# Designing a minibinder for a ribonuclease P protein

A surface rich in arginine and lysine poses a chemical problem: its charges are comfortable in water, while the nonpolar groups among them favor burial. A binder has to accommodate both. The target here is the ribonuclease P protein component of a Bdellovibrionales bacterium, and the binder is a 63-residue miniprotein. All structures and binding effects below are computed, with none measured.

Target sequence: MAHGNQSSGSRRDESLGPQRRIKRRQDFLRIQQGGRKARSRHLLLAMALPREAEQAESRLGITVTRKIDKRAARRNTFKRRIREHYRRLRSRLQQPTDIVVIALAGATELGFEELGRELKGVLRKAKLL

Starting binder: MEKKLSKEELDRLFDKFYEEFKEEAKKNGLDPEERPEDFELYYSAALLAVRYGEDDFEVDVFN

The predicted pose of the binder on its target:
């Protein structure tokens, strides 16, 4: 997939710098401003309202606070396991959207299969599965 | 639980998270200035954590 989706014919517009291209940062808060949220014991899932532009595939963001586990290796294992389960599930999602998964207390203590079951659960609650 | 943030707070957080996003994009071999939609996801994820009262977290939006 080509992520270098620069606008054609915008070579001079790049002189405005990145702040100009993302000047409407309050409008970036689609997930914050009313997207659906779903919760399990150890996960919070938030999804965006539909974008105006076409979105070909879902994207995943993962947020982990250090207070739920101060050990970086444990937090990294959690993120890797979420990505692996997501990778296996993404072809089954009902529609493309942006998704954020936030680890809640105890999430880094779940085993691989338990975590996958909770991820599926919040995805079903959000009607993405 | 979800706290309203002032425009001044949002501006500071925007700049802070953009600097963090640039670091993460470079670690993945990507030009952050060519990926505004990836920053959109990063910022939304980070800001959601802030609204939940968190101040020490990491965000991963690549892969």

The starting binder lays two helices against the target and runs a short strand alongside one of the target's own. Each variant is compared with the working design, the best one up to that point.

## 1. Positions 33, 37 and 63

What happens with E to R at position 33, E to P at position 37 and N to M at position 63?

Prediction: The combination is harmful. Binder positions 33 and 37 lose their backbone hydrogen bonds to target R21 and R59, while M63 only brushes the surface. Those lost bonds may explain the decline, but no mutation is tested alone. The starting binder remains the working design.

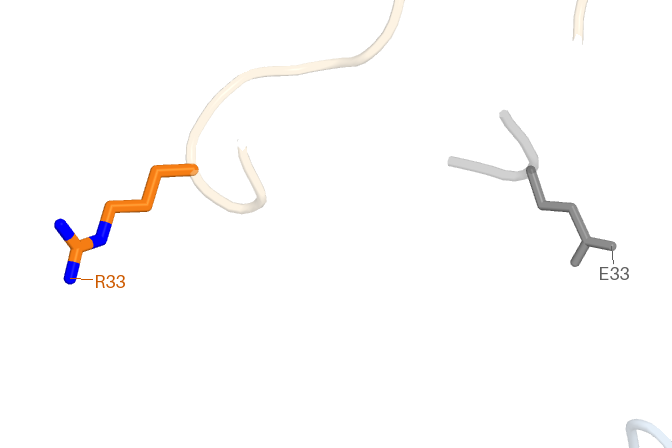
E to R at position 33, with the old side chain gray and the new one orange; target residues, blue in close-ups, are too distant to appear here. Here and below, any dashes link polar atoms that lie close in one sampled model; the text goes by what most predictions agree on, which may be fewer bonds.

## 2. Position 60

How does D to N at position 60 fare?

Prediction: Affinity is lower, and the mutation is dropped. Asparagine keeps the backbone hydrogen bond with target I62 but loses the salt bridge to target R83. Since the two side chains are similar in shape, the negative charge is probably what matters.

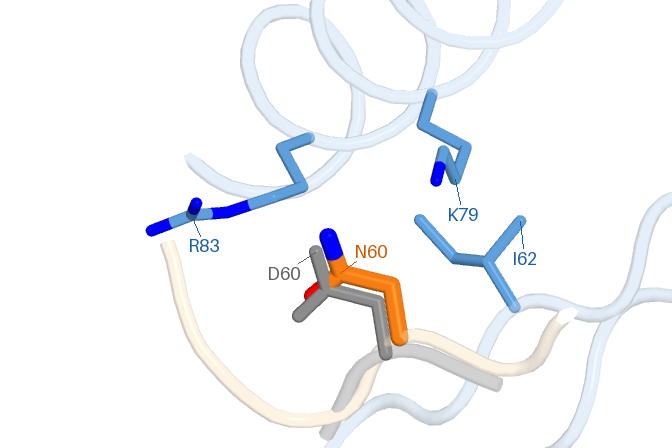
D to N at position 60, with target I62, K79 and R83.

## 3. Position 48

What does L to F at position 48 do?

Prediction: It brings a gain and enters the working design. On the binder's second helix, leucine meets target Q32 and I102. Phenylalanine keeps I102 and trades Q32 for target K37, L44 and A46, plausibly covering more of this largely nonpolar strand surface.

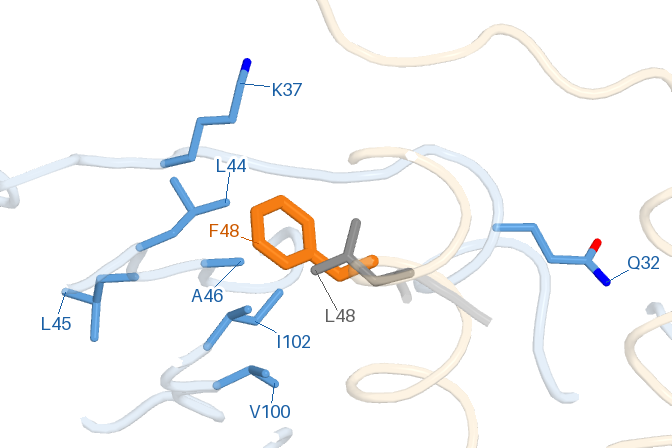
L to F at position 48, with target Q32, K37, L44, A46 and I102.

## 4. Positions 11 and 46

What follows from D to S at position 11 and A to S at position 46?

Prediction: A large loss, so neither is kept. Binder S11 gains hydrogen bonds to target R25, and position 46 has no lasting target contact either way. Elsewhere, hydrogen bonds to target Q32 and T63 disappear. Serine favors helices less than alanine does, so S46 might unsettle the binder's second helix.

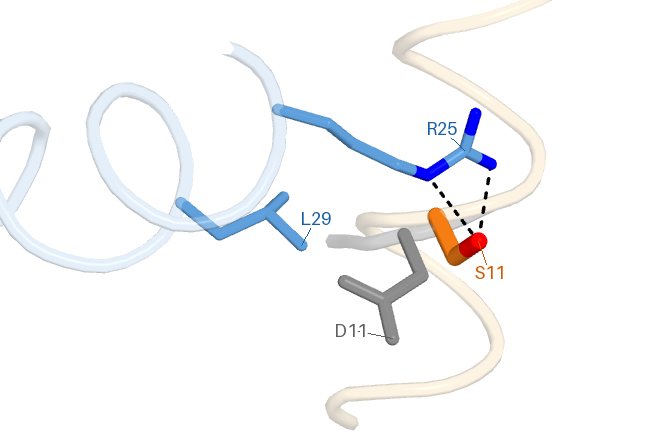
D to S at position 11, with target R25 and L29.

## 5. Positions 43, 48 and 52

How do Y to L at position 43, F to L at position 48 and Y to L at position 52 compare?

Prediction: This is a better binder, and it becomes the working design. L43 still lies against target F28 and I31, and L48 against target I102, but the tyrosines' hydrogen bonds to target Q32 and R39 vanish. These reduced contacts do not explain the gain. Phenylalanine at 48 helped earlier, so its value may depend on its neighbors, or the other mutations may outweigh its removal.

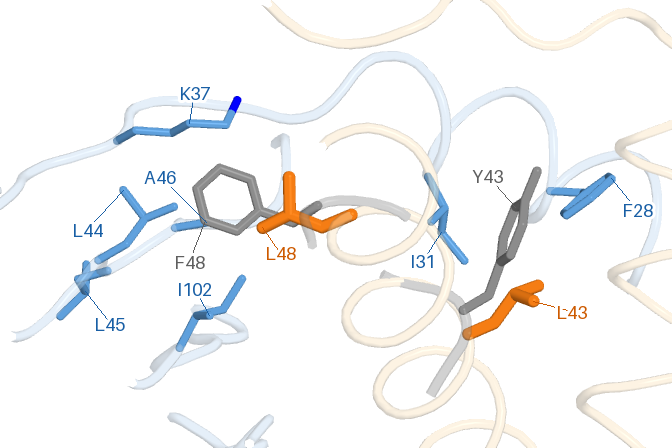
F to L at position 48 and Y to L at position 43, with target F28, I31, L44 and I102.

## 6. Positions 10, 33 and 51

What about L to A at position 10, E to K at position 33 and R to W at position 51?

Prediction: Affinity is much lower, and the working design stands. In the first helix, alanine still reaches target F28 but loses leucine's contact with target Q32. Binder positions 33 and 51 are peripheral before and after. Reduced nonpolar bulk at 10 is a plausible cause, though not an isolated one.

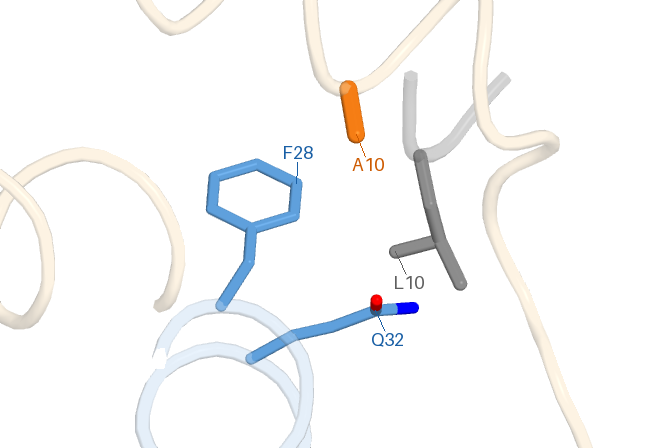
L to A at position 10, with target F28 and Q32.

## 7. Positions 10, 56 and 62

What comes of L to T at position 10, D to S at position 56 and F to Y at position 62?

Prediction: The set is very harmful and is discarded. The binder cannot be placed reliably, so its new contacts are unknown. The mutations remove a leucine resting against target F28 and an aspartate paired with target R66, and either could matter. Binder F62 had no persistent target contact.

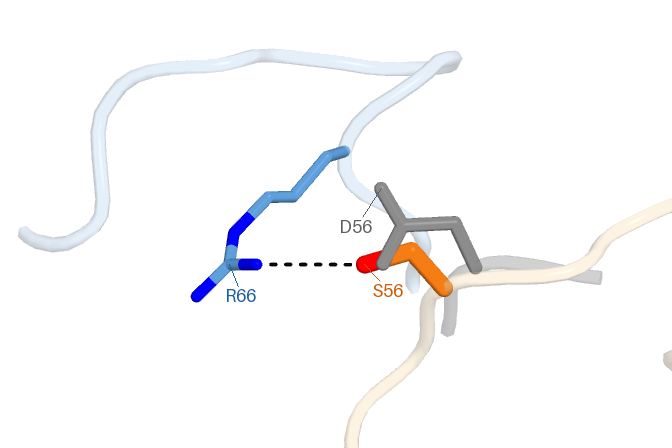
D to S at position 56, with target R66.

## 8. Position 47

Does L to I at position 47 make a difference?

Prediction: It is harmless but brings no clear gain, so leucine stays. Isoleucine sits more closely against target I31, while binder E40 loses its contact with that residue. One nonpolar contact may simply offset the other.

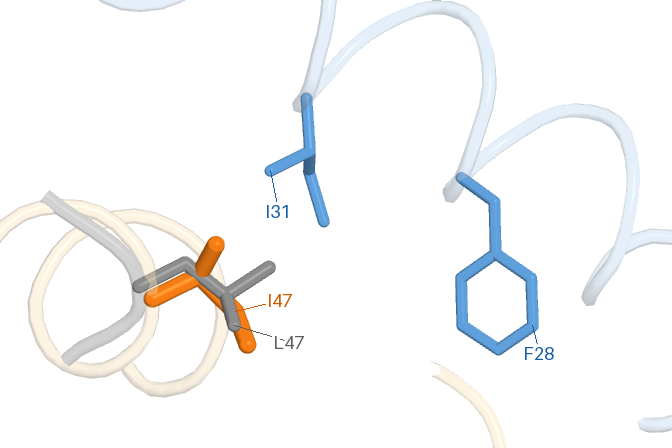
L to I at position 47, with target F28 and I31.

## 9. Positions 40 and 60

How do E to Y at position 40 and D to L at position 60 perform?

Prediction: The variant is a poorer binder and is set aside. Y40 relieves a like-charge approach to target D27 but gives up a salt bridge with target R51. L60 lies against target I62, K79 and R83 without pairing with R83's charge. As in variant 2, lost charge pairing is a likely cost.

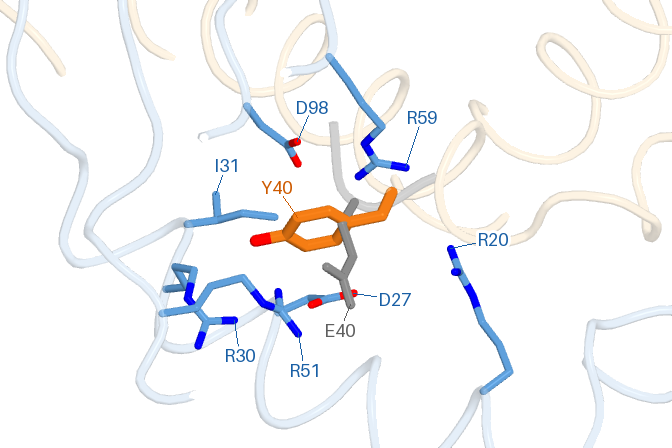
E to Y at position 40, with target D27, R30, I31 and R51.

## 10. Position 38

What is the effect of D to A at position 38?

Prediction: Affinity is essentially unchanged, and the working design keeps aspartate. Both side chains only graze target R59. An acid near an arginine seems to add little unless the two actually pair.

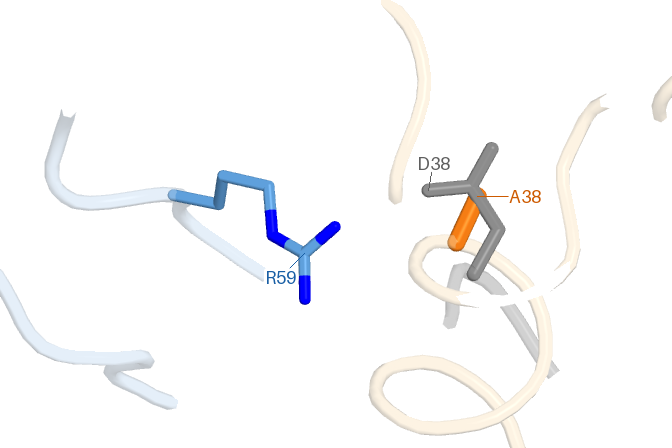
D to A at position 38, with target R59.

## 11. Positions 14 and 37

Where do F to Y at position 14 and E to K at position 37 lead?

Prediction: The pair is helpful, and both are carried forward. Y14 keeps the ring contact with target F28, extends to target R24 and hydrogen-bonds to target D27. Binder K37 stays against target R59 and forms a salt bridge with target E52, despite nearing positive target R30. Each mutation finds an acidic partner on a mostly basic surface, so either could account for the gain.

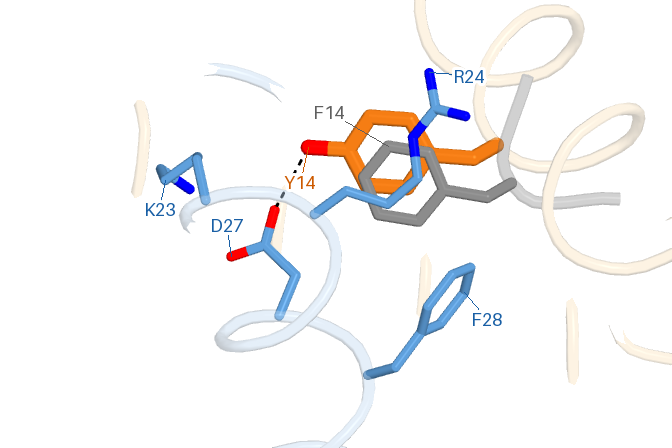
F to Y at position 14, with target K23, R24, D27 and F28.

## 12. Position 58

What does E to D at position 58 change?

Prediction: It causes a large loss and is rejected. This strand residue keeps its backbone hydrogen bond with target V64 and its salt bridges with target R75 and K79. Being one carbon shorter, however, it no longer nestles against V64 and R75. Charge alone appears insufficient here.

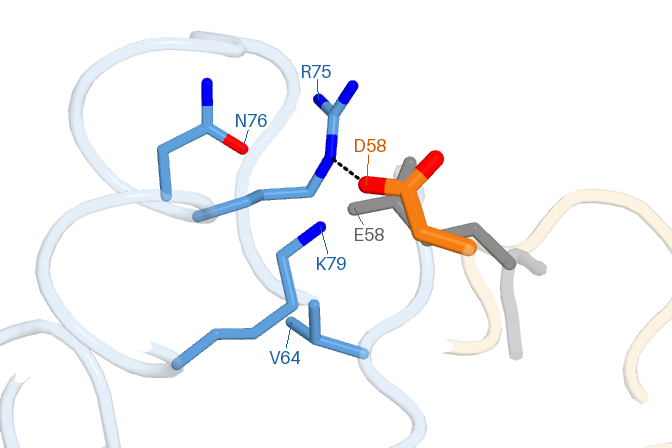
E to D at position 58, with target V64, R75 and K79.

## 13. Position 61

How does V to Y at position 61 turn out?

Prediction: The variant is far inferior by the score, so valine stays. Valine, just past the binder's strand, lightly touches target L60 and G61. With tyrosine, no dependable model of the complex emerges. The ring may be too bulky, but there are no contacts to confirm this.

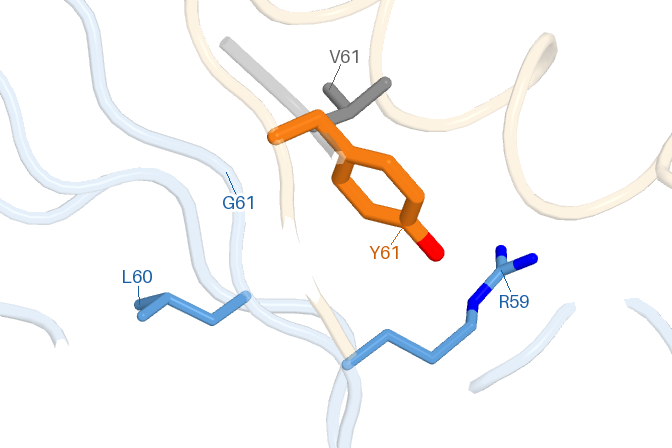
V to Y at position 61, with target R59, L60 and G61.

## 14. Position 57

What results from F to Q at position 57?

Prediction: Affinity is far lower, and phenylalanine is retained. Its ring covers target T63 and T65, whereas glutamine only skims them. Binder E54 also loses its salt bridge with target K67. A broad nonpolar face probably suits the threonine methyl groups and steadies the strand pairing.

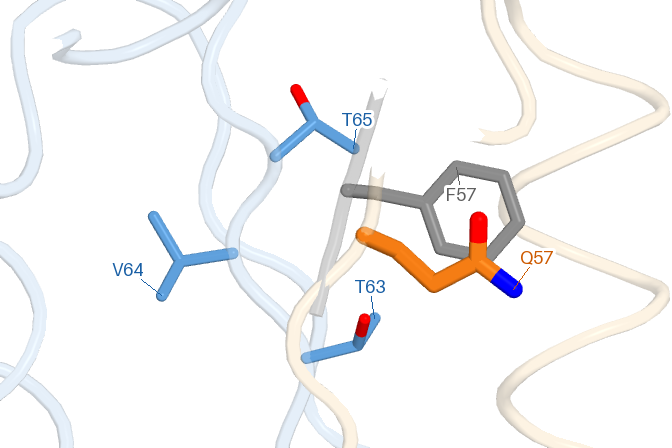
F to Q at position 57, with target T63, V64 and T65.

## 15. Positions 37 and 39

What happens with K to R at position 37 and F to L at position 39?

Prediction: Together they are harmful, and neither is adopted. Arginine switches the salt bridge from target E52 to target D98 and brings its charge near target R59. Position 39 has little target contact either way, while binder S44 loses its hydrogen bond to target A48. The second helix may have shifted.

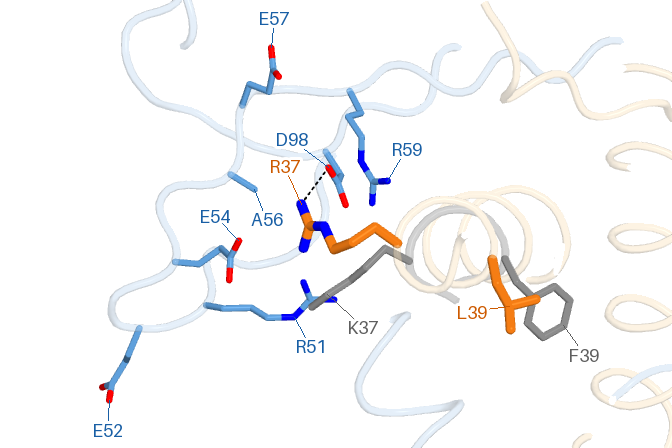
K to R at position 37 and F to L at position 39, with target E52, R59 and D98.

## 16. Positions 2, 10 and 49

How do E to Q at position 2, L to A at position 10 and A to S at position 49 fare?

Prediction: They give a much poorer binder and are dropped. Q2 loses the salt bridge to target K37, A10 still meets target F28, and S49 stays marginal. Binder D11 and Y14 also lose their bonds to target R24 and D27. Every replacement of L10 accompanies a large loss, suggesting that it braces the first helix, though it never changes alone.

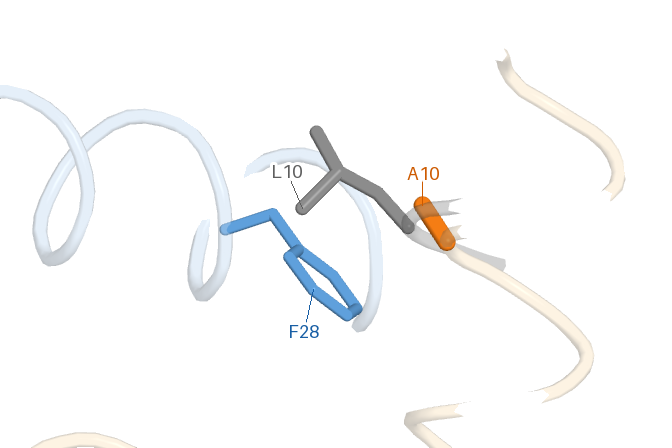
L to A at position 10, with target F28.

## 17. Positions 38 and 39

What about D to V at position 38 and F to Y at position 39?

Prediction: The result is a loss, leaving the working design unchanged. Neither position engages the target much, yet binder D11 and Y14 again lose their bonds to target R24 and D27. Since position 38 tolerates alanine, F39 may be supporting the binder's fold, although valine could also strain the helix.

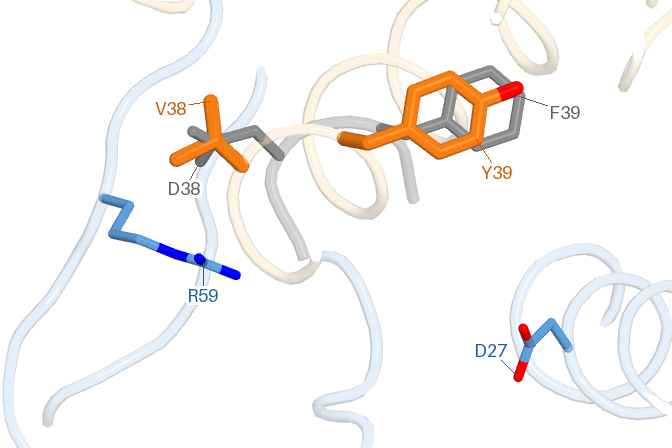
D to V at position 38 and F to Y at position 39, with target D27 and R59.

## 18. Positions 58 and 60

What follows from E to V at position 58 and D to Q at position 60?

Prediction: Affinity is much lower, and both mutations are rejected. The binder's position becomes too uncertain to read contacts. The acids that paired with target R75, K79 and R83 are gone, so the outcome fits the losses in variants 2 and 12.

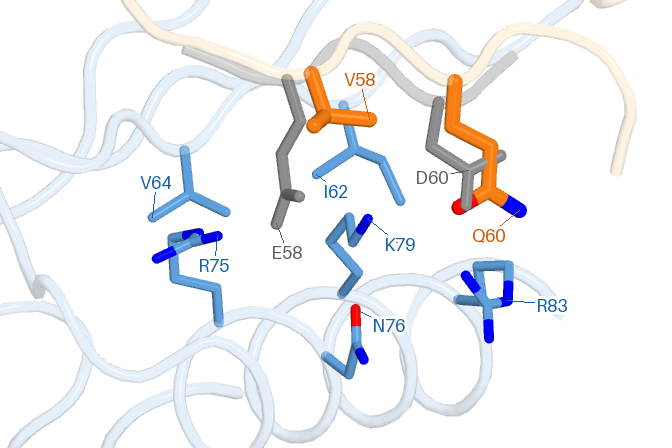
E to V at position 58 and D to Q at position 60, with target I62, V64, R75, K79 and R83.

## What does this target want from a binder?

The best design is variant 11, a far better predicted binder than the start, with a confidently modelled interface. It carries F to Y at position 14, E to K at position 37, Y to L at position 43 and Y to L at position 52.

Final binder: MEKKLSKEELDRLYDKFYEEFKEEAKKNGLDPEERPKDFELYLSAALLAVRLGEDDFEVDVFN

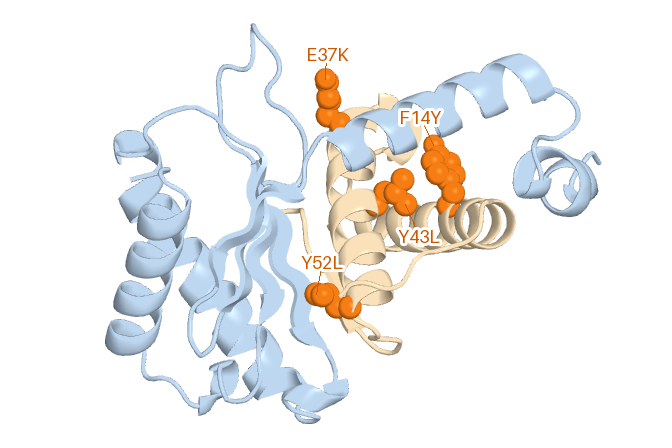
The final complex, with the target pale blue, the binder pale orange and side chains that differ from the start as orange spheres.

The predictions favor a binder strand that pairs with the target's backbone and offers acids to its basic side chains. Single mutations support glutamate's length at 58, a negative charge at 60 and phenylalanine at 57, over target T63 and T65. Binder E54 and D56 extend the charge pairing to target K67 and R66, though neither is tested alone.

On the helices, the predictions favor nonpolar side chains at 10, 43, 47 and 48, facing target F28, I31 and I102. Binder Y14 and K37, supported only as a pair, supply a hydrogen bond donor for target D27 and a positive charge for target E52.

The changes to avoid are shortening or neutralizing the strand's acids, making position 57 polar, placing a large ring at 61 and, less certainly, shrinking L10 or replacing F39.